The starting design is a 66-residue minibinder modelled against a Mur ligase C-terminal domain-containing protein from Gammaproteobacteria. Its third strand pairs with a target strand, while its helix lies across a largely hydrophobic surface alongside.

Target: MAAARTGWPQCRLIVVFQPHRYTRTRDCFEDFVQILTQADLLLLTEVYPAGEEPIAGASGKNLSQAIRAHGIIEPIFAITVSELPKLIDHVAQDGDLILILGAGDIGSMAANLPNLLFSCEGTKI

Starting design: MIRYYKVDDYEFWFVNGKVIVYADLEDEPDANLAESIYDDIAEVMKAAGEMKEAIDFDEDEVYYLN

Predicted complex (target, then binder):
């Protein structure tokens, strides 16, 4: 959807997505593939299970593979949320918009991310 | 520096030339989730653009890109 670029067309959009619950990931799988291709960079994590059992074909890795097969972008897959701050710091550039999507423990990472990025940038010369 | 802005239900952090936004998807119905994500992306991109423009006018005129 091109409308997302109207307000800030020159900025890179980094989407950081943690799928929430295996049943939601299964049910919205194709929709996720379509919508996440809007990102300039996509970081994906494994599904936050929220107490659900794994469902074959509905993992974060499955979603990453399907998005890659779609052929528009190549997602960066992080097994755990704890890997995300370093990956984000490594790929993010001035002017980037980092949109974090999810409902699991990715929210705690998002709350700490401003301080983590500030500390990393503040220690470099 | 870290700057904080709130626009509607979105919280934005401006950190070293980057903008961070978290959108919580827990309460979205599965049937509408894809449309909600599209709308969130569009609204966040619009708000971030307006905030970036306001910051540039109020604080300094440093170019970030060529």
């Amino acid at each position: 959807m091109a409308a997302a670029r109207t307000g800030w067309p020159q900025c890179r959009l980094i989407v950081v997505f943690q799928p929430h619950r295996y049943t939601r990931t299964r049910d919205c799988f194709e929709d996720f593939v379509q919508i996440l291709t809007q990102a300039d960079l996509l970081l994906l994590t494994e599904v936050y299970p929220a107490g659900e059992e794994p469902i074959a074909g509905a993992s974060g890795k499955n979603l990453s593979q399907a998005i890659r097969a779609h052929g528009i972008i190549e997602p960066i897959f992080a097994i755990t949320v704890s890997e995300l701050p370093k990956l984000i710091d490594h790929v993010a550039q001035d002017g980037d918009l980092i949109l974090i999507l999810g409902a699991g423990d990715i929210g705690s990472m998002a709350a700490n991310l401003p301080n983590l990025l500030f500390s990393c940038e503040g220690t470099k010369i | 520096m870290i700057r904080y802005y709130k626009v509607d239900d979105y919280e934005f952090w401006f950190v070293n030339g980057k903008v961070i936004v978290y959108a919580d998807l827990e309460d979205e119905p599965d049937a509408n989730l894809a449309e909600s994500i599209y709308d969130d992306i569009a609204e966040v991109m619009k708000a971030a653009g307006e905030m970036k423009e306001a910051i540039d006018f109020d604080e300094d005129e440093v170019y970030y890109l060529n």

All structures here, and all verdicts on whether binding rises, falls or holds, are computed rather than measured. Each trial mutates the parent, the best design so far. Mutated residues are the binder's, and the residues they contact are the target's.

Ile20, on the pairing strand, rests against target Ile98, Leu113 and Pro114, and Lys52, on the helix, against Trp8. Would the I20T, K52L variant bind more weakly than the parent, or more strongly? Probably neither; the predictions are roughly equal. Thr20 loses only Pro114 and Leu52 still meets Trp8, so enough contact seems to survive. The parent stays.

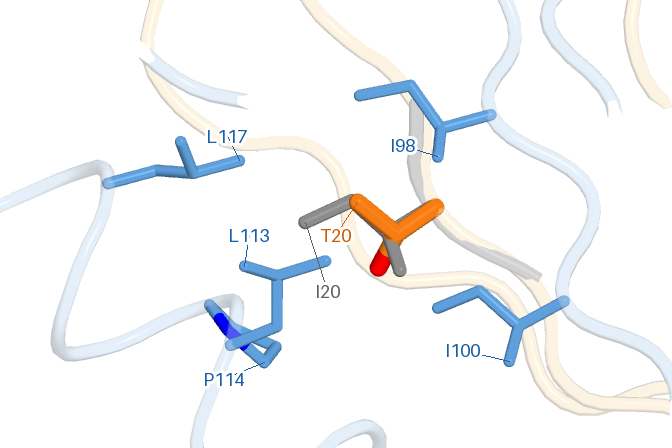
I20T near target Ile98, Leu113 and Pro114, with the old side chain gray, the new one orange and target residues blue. These views use one predicted model apiece and draw its polar contacts as dashes; a bond that most other predictions lack is treated as absent in the text.

Loop residue Glu26 touches target Ala103, and Lys52 touches Trp8. Is the E26W, K52Y variant a stronger binder? No, it is predicted to be equivalent, and is set aside. Trp26 hydrogen-bonds to Arg24 through its backbone, while Tyr52 only grazes Cys11 and Leu97. Neither ring appears to find a pocket.

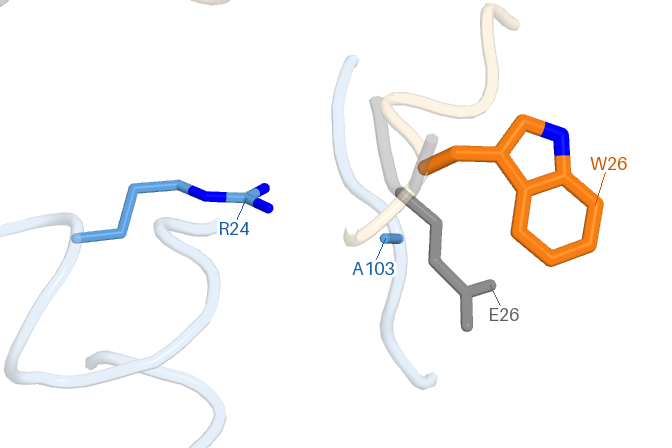
E26W near target Arg24 and Ala103.

Strand residue Lys18 contacts target Ala92 and Gln93 and forms salt bridges with Asp94 and Glu121; helix residue Tyr38 meets Met1, Ile35 and Gln38. If we introduce K18F and Y38F, does binding go down? No, predicted binding holds steady, and the parent remains. Phe18 gives up both salt bridges and Phe38 loses Gln38, suggesting these contacts are dispensable.

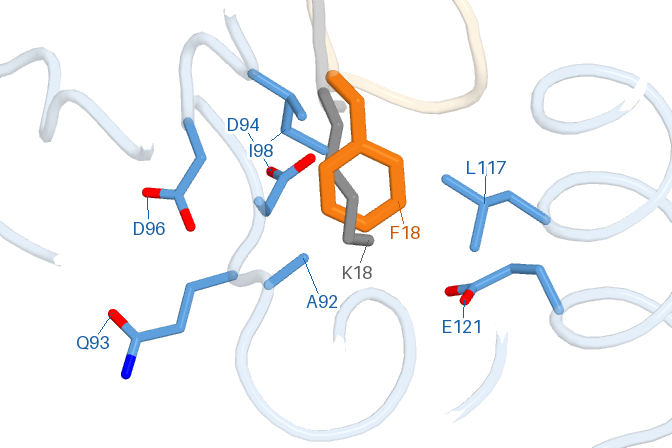
K18F near target Ala92, Gln93, Asp94 and Glu121.

Asn16, in the turn before the pairing strand, touches target Glu121. Would N16R weaken binding or strengthen it? Strengthen it, most likely, and this variant becomes the parent. Arg16 still lies against Glu121, and its positive charge plausibly suits that acid. Some later models show a salt bridge there.

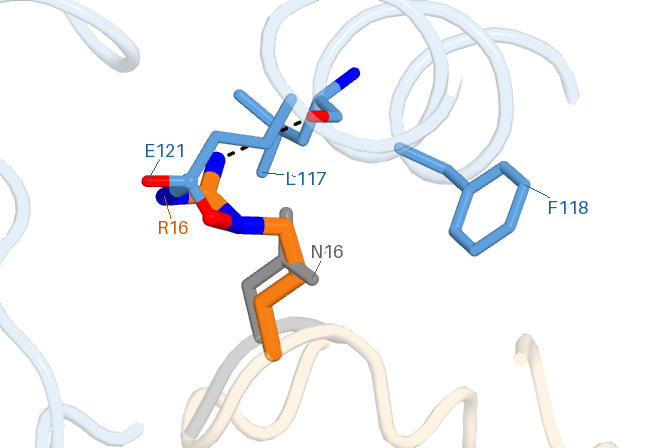
N16R near target Phe118 and Glu121.

On the helix, Ile41 contacts target Ala4 and Leu99, while Ala47 has no regular partner. Is the I41F, A47L variant a stronger binder? Yes, it is predicted to be stronger, and both mutations carry forward. Phe41 reaches Leu13, Val15, Ile35 and Leu99, while Leu47 stays clear. The ring may fill a hydrophobic hollow, though it is not tested alone.

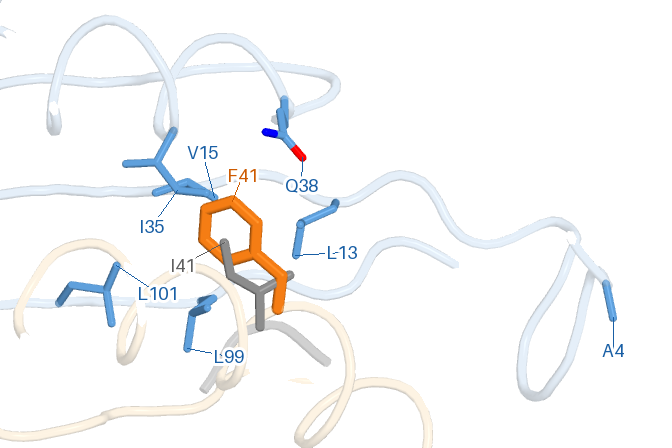
I41F near target Leu13, Val15, Ile35 and Leu99.

Arg16 engages target Phe118 and Glu121, Val21 and Ala23 pair with the target strand, and helix residue Asp30 forms salt bridges with Arg21 and Arg24. With R16K, V21F, A23Q and D30M, does binding go down? Yes, predicted binding drops sharply, and the variant is rejected. No reliable complex emerges. Crowded strand pairing or lost salt bridges could be responsible.

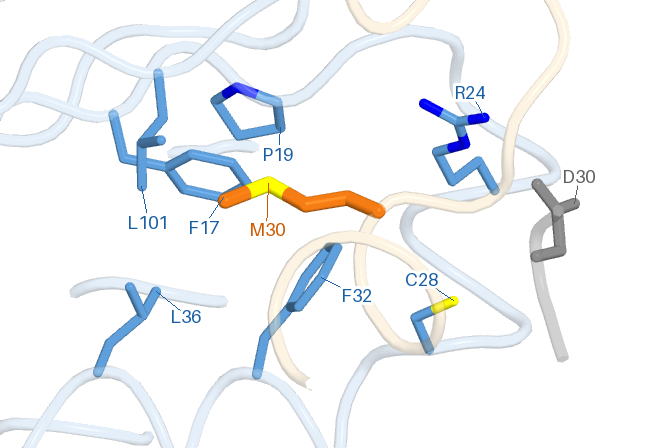
D30M, with the variant laid onto the parent's pose, near target Arg24, Cys28 and Phe32.

Strand residue Val15 touches target Pro114, Leu117 and Phe118; Tyr22, on the pairing strand, touches Ile100, Gly107 and Ala110. Loop residue Leu25 meets Leu101 and Gly102, and helix residue Val44 meets Leu99. Would V15A, Y22H, L25I and V44I together bind more weakly or more strongly? Far more weakly, by prediction, so the parent stays. His22 and Ile44 keep their contacts, but Ala15 retains only Phe118 and Ile25 shifts toward Phe17. Lost hydrophobic contact is a plausible cause.

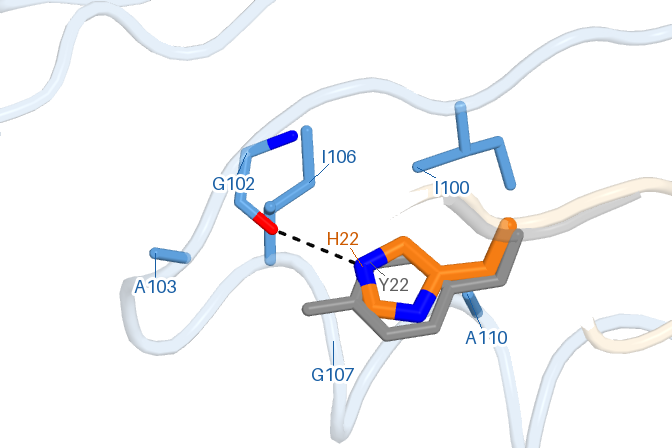
Y22H near target Ile100, Gly102, Gly107 and Ala110.

Strand residues Trp13 and Ile20 both touch target Pro114, while Tyr22 and Leu25 both hydrogen-bond to Gly102. Is the W13Y, I20F, Y22L, L25Y variant a stronger binder? No, it is predicted to be much weaker, and is discarded. Tyr13 loses Ala111, Phe20 trades Pro114 for Ile88, and Leu22 loses Gly107 and the hydrogen bond. Tyr25 adds contacts, including Phe17 and His20, but these apparently cannot compensate.

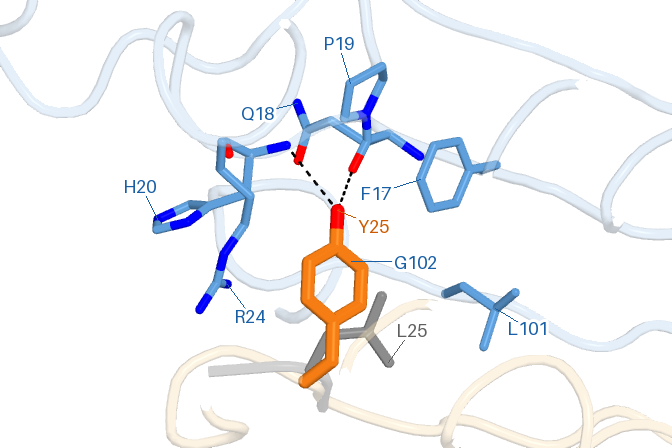
L25Y near target Phe17, Gln18, His20 and Arg24.

Arg16 pairs with target Glu121, Phe41 sits among Leu13, Val15, Ile35 and Leu99, and Lys52 touches Trp8. If we introduce R16N, F41L and K52R, does binding go down? Yes, it is expected to drop, so the parent stands. Asn16 and Arg52 make only faint contact, and Leu41 keeps just Leu99. This fits the earlier gains with arginine at 16 and phenylalanine at 41.

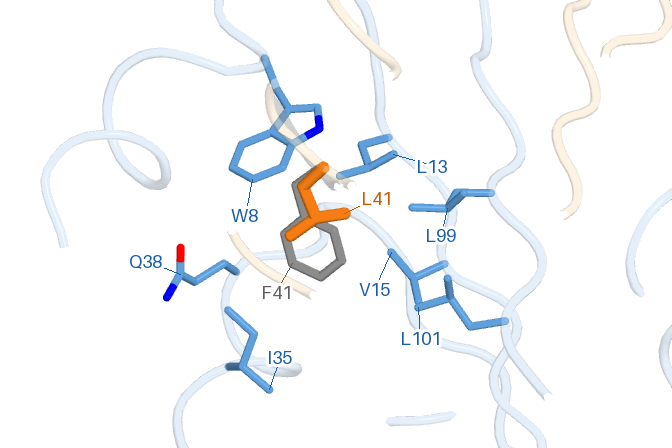
F41L near target Leu13, Val15, Ile35 and Leu99.

Along the helix, Tyr38 touches target Gln38, Asp40 skims Leu99 and Leu101, and Lys46 has no lasting contact. Would Y38R, D40S and K46T weaken binding or strengthen it? Strengthen it, most likely, and all three are kept. Arg38 meets Ile35, Ser40 and Thr46 remain marginal, and binder Ile37 gains Phe17 and Leu101. Removing a charge beside the target's leucines may help, but no mutation is isolated.

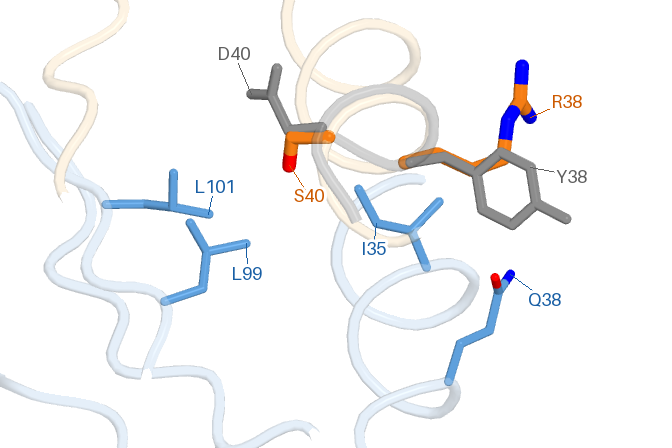
Y38R and D40S near target Ile35, Gln38, Leu99 and Leu101.

The binder's Met1 grazes target Phe118, strand residue Val19 contacts Trp8 and Leu97, Tyr22 hydrogen-bonds to Gly102, and helix residue Leu33 meets Arg24 and Phe32. Is the M1F, V19E, Y22F, L33K variant a stronger binder? No, it is predicted to be far weaker, and is dropped. Its placement is too uncertain to read contacts. Charges at two hydrophobic sites are suspects, as is the lost tyrosine hydroxyl.

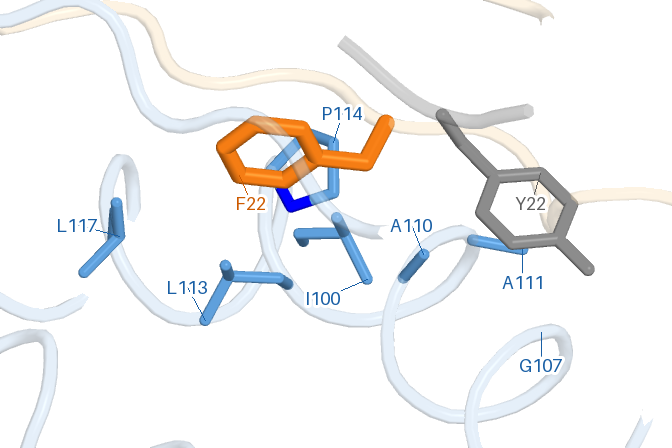
Y22F, with the variant laid onto the parent's pose, near target Ile100, Gly107 and Ala110.

Met1 lightly touches target Phe118, and helix residue Gly49 brushes Gly7 and Trp8. With M1W and G49T, does binding go down? Yes, predicted binding falls, and the parent stays. Trp1 remains peripheral, Thr49 finds no partner, and binder Arg16 and Lys52 slip off Phe118 and Trp8. The added bulk may displace them.

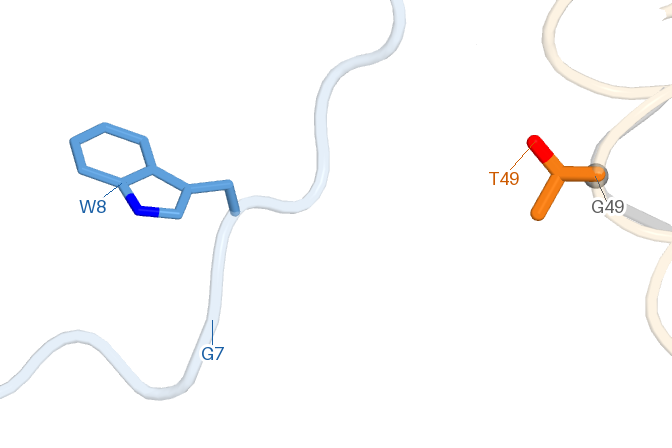
G49T near target Gly7 and Trp8.

Glu26 still rests against target Ala103. Would E26G weaken binding or strengthen it? Probably neither; the predictions are about level, and the parent is unchanged. Gly26 makes a backbone hydrogen bond to Arg24, as tryptophan did, suggesting this side chain matters little.

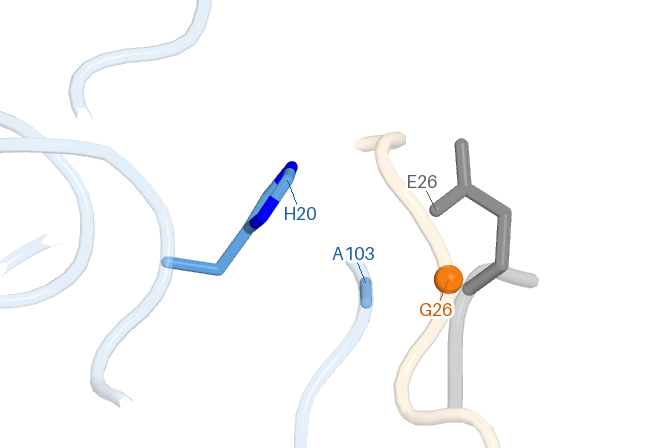
E26G near target His20 and Ala103.

Turn residue Gly17 hydrogen-bonds to target Gly95, Lys18 bridges to Asp94 and Glu121, and Lys52 touches Trp8. Is the G17D, K18L, K52R variant a stronger binder? No, it is modelled as equivalent, and is not kept. Asp17 preserves the backbone bond despite nearing Asp94's like charge, Leu18 meets Ala92 and Asp96, and Arg52 loses contact. Again, Lys18's salt bridges look optional.

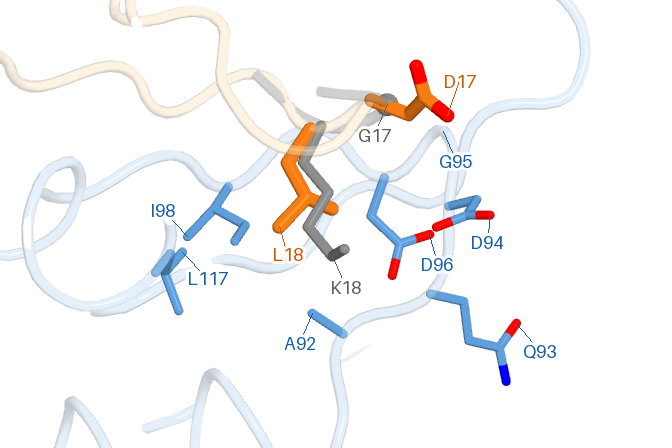
K18L and G17D near target Ala92, Asp94, Gly95 and Asp96.

Met1 sits loosely by target Phe118, and Ser40 by Leu99 and Leu101. If we introduce M1K and S40Y, does binding go down? Yes, it is predicted to drop, so the parent remains. Both new side chains stay marginal, while binder Ile37 loses Phe17. The contacts give no clear explanation.

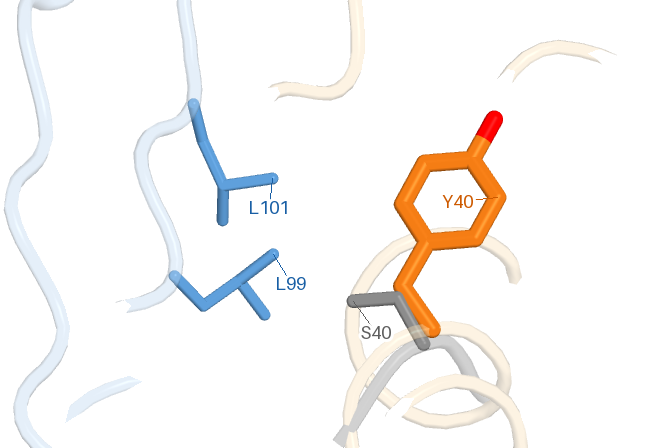
S40Y near target Leu99 and Leu101.

Loop residue Glu28 bonds to target Arg24 through its backbone. On the helix, Ile37 contacts Phe17, Phe32, Ile35 and Leu101, Lys52 touches Trp8, and Glu53 has no partner. Would E28I, I37V, K52R and E53K weaken binding or strengthen it? Strengthen it, most likely, and all four are adopted. Ile28 and Arg52 keep the old contacts, Lys53 stays free and Val37 loosens. Binder Leu25 regains Arg24, Leu101 and Gly102, but it also does so in the weaker preceding variant, leaving the gain unexplained.

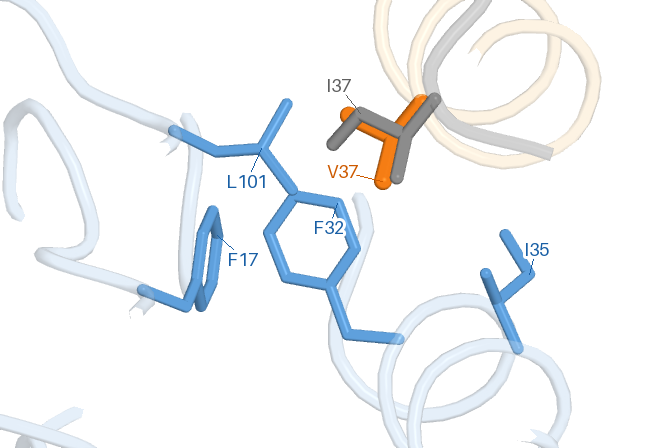
I37V near target Phe17, Phe32, Ile35 and Leu101.

The best design carries N16R, E28I, I37V, Y38R, D40S, I41F, K46T, A47L, K52R and E53K. It has a confidently modelled interface and is predicted to bind far better than the start.

Final design: MIRYYKVDDYEFWFVRGKVIVYADLEDIPDANLAESVRDSFAEVMTLAGEMRKAIDFDEDEVYYLN

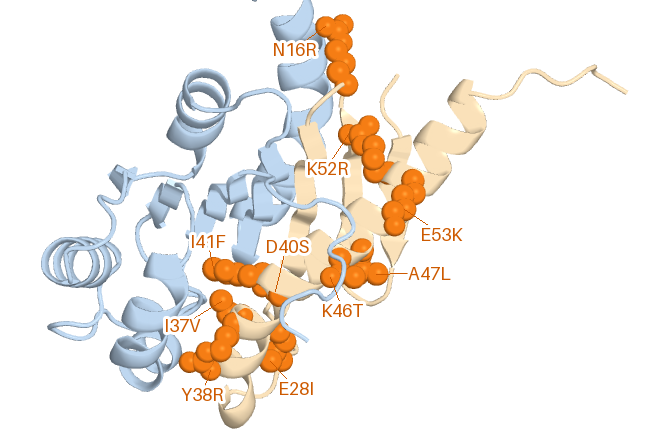
The final complex, with the target pale blue, the binder pale orange and side chains that differ from the start as orange spheres.

Against this target, the predictions favor a binder strand, positions 17 to 23, whose backbone pairs with the target between Gly95 and Gly102. They favor valines at 19 and 21, tyrosine at 22, and hydrophobic side chains at 15, 25 and 33, although these are only ever changed in groups. Position 41 appears to want an aromatic ring reaching target Leu13, Val15, Ile35 and Leu99. Arginine at 16, beside target Glu121, is the only gain traced to a single mutation.

Positions 18, 26 and 52 look tolerant. The predictions argue against crowding the pairing strand, placing charges at 19 and 33, removing Asp30 from the target's arginines, or adding bulk at 40 and 49, with the caution that each of these changes fares poorly in company with others.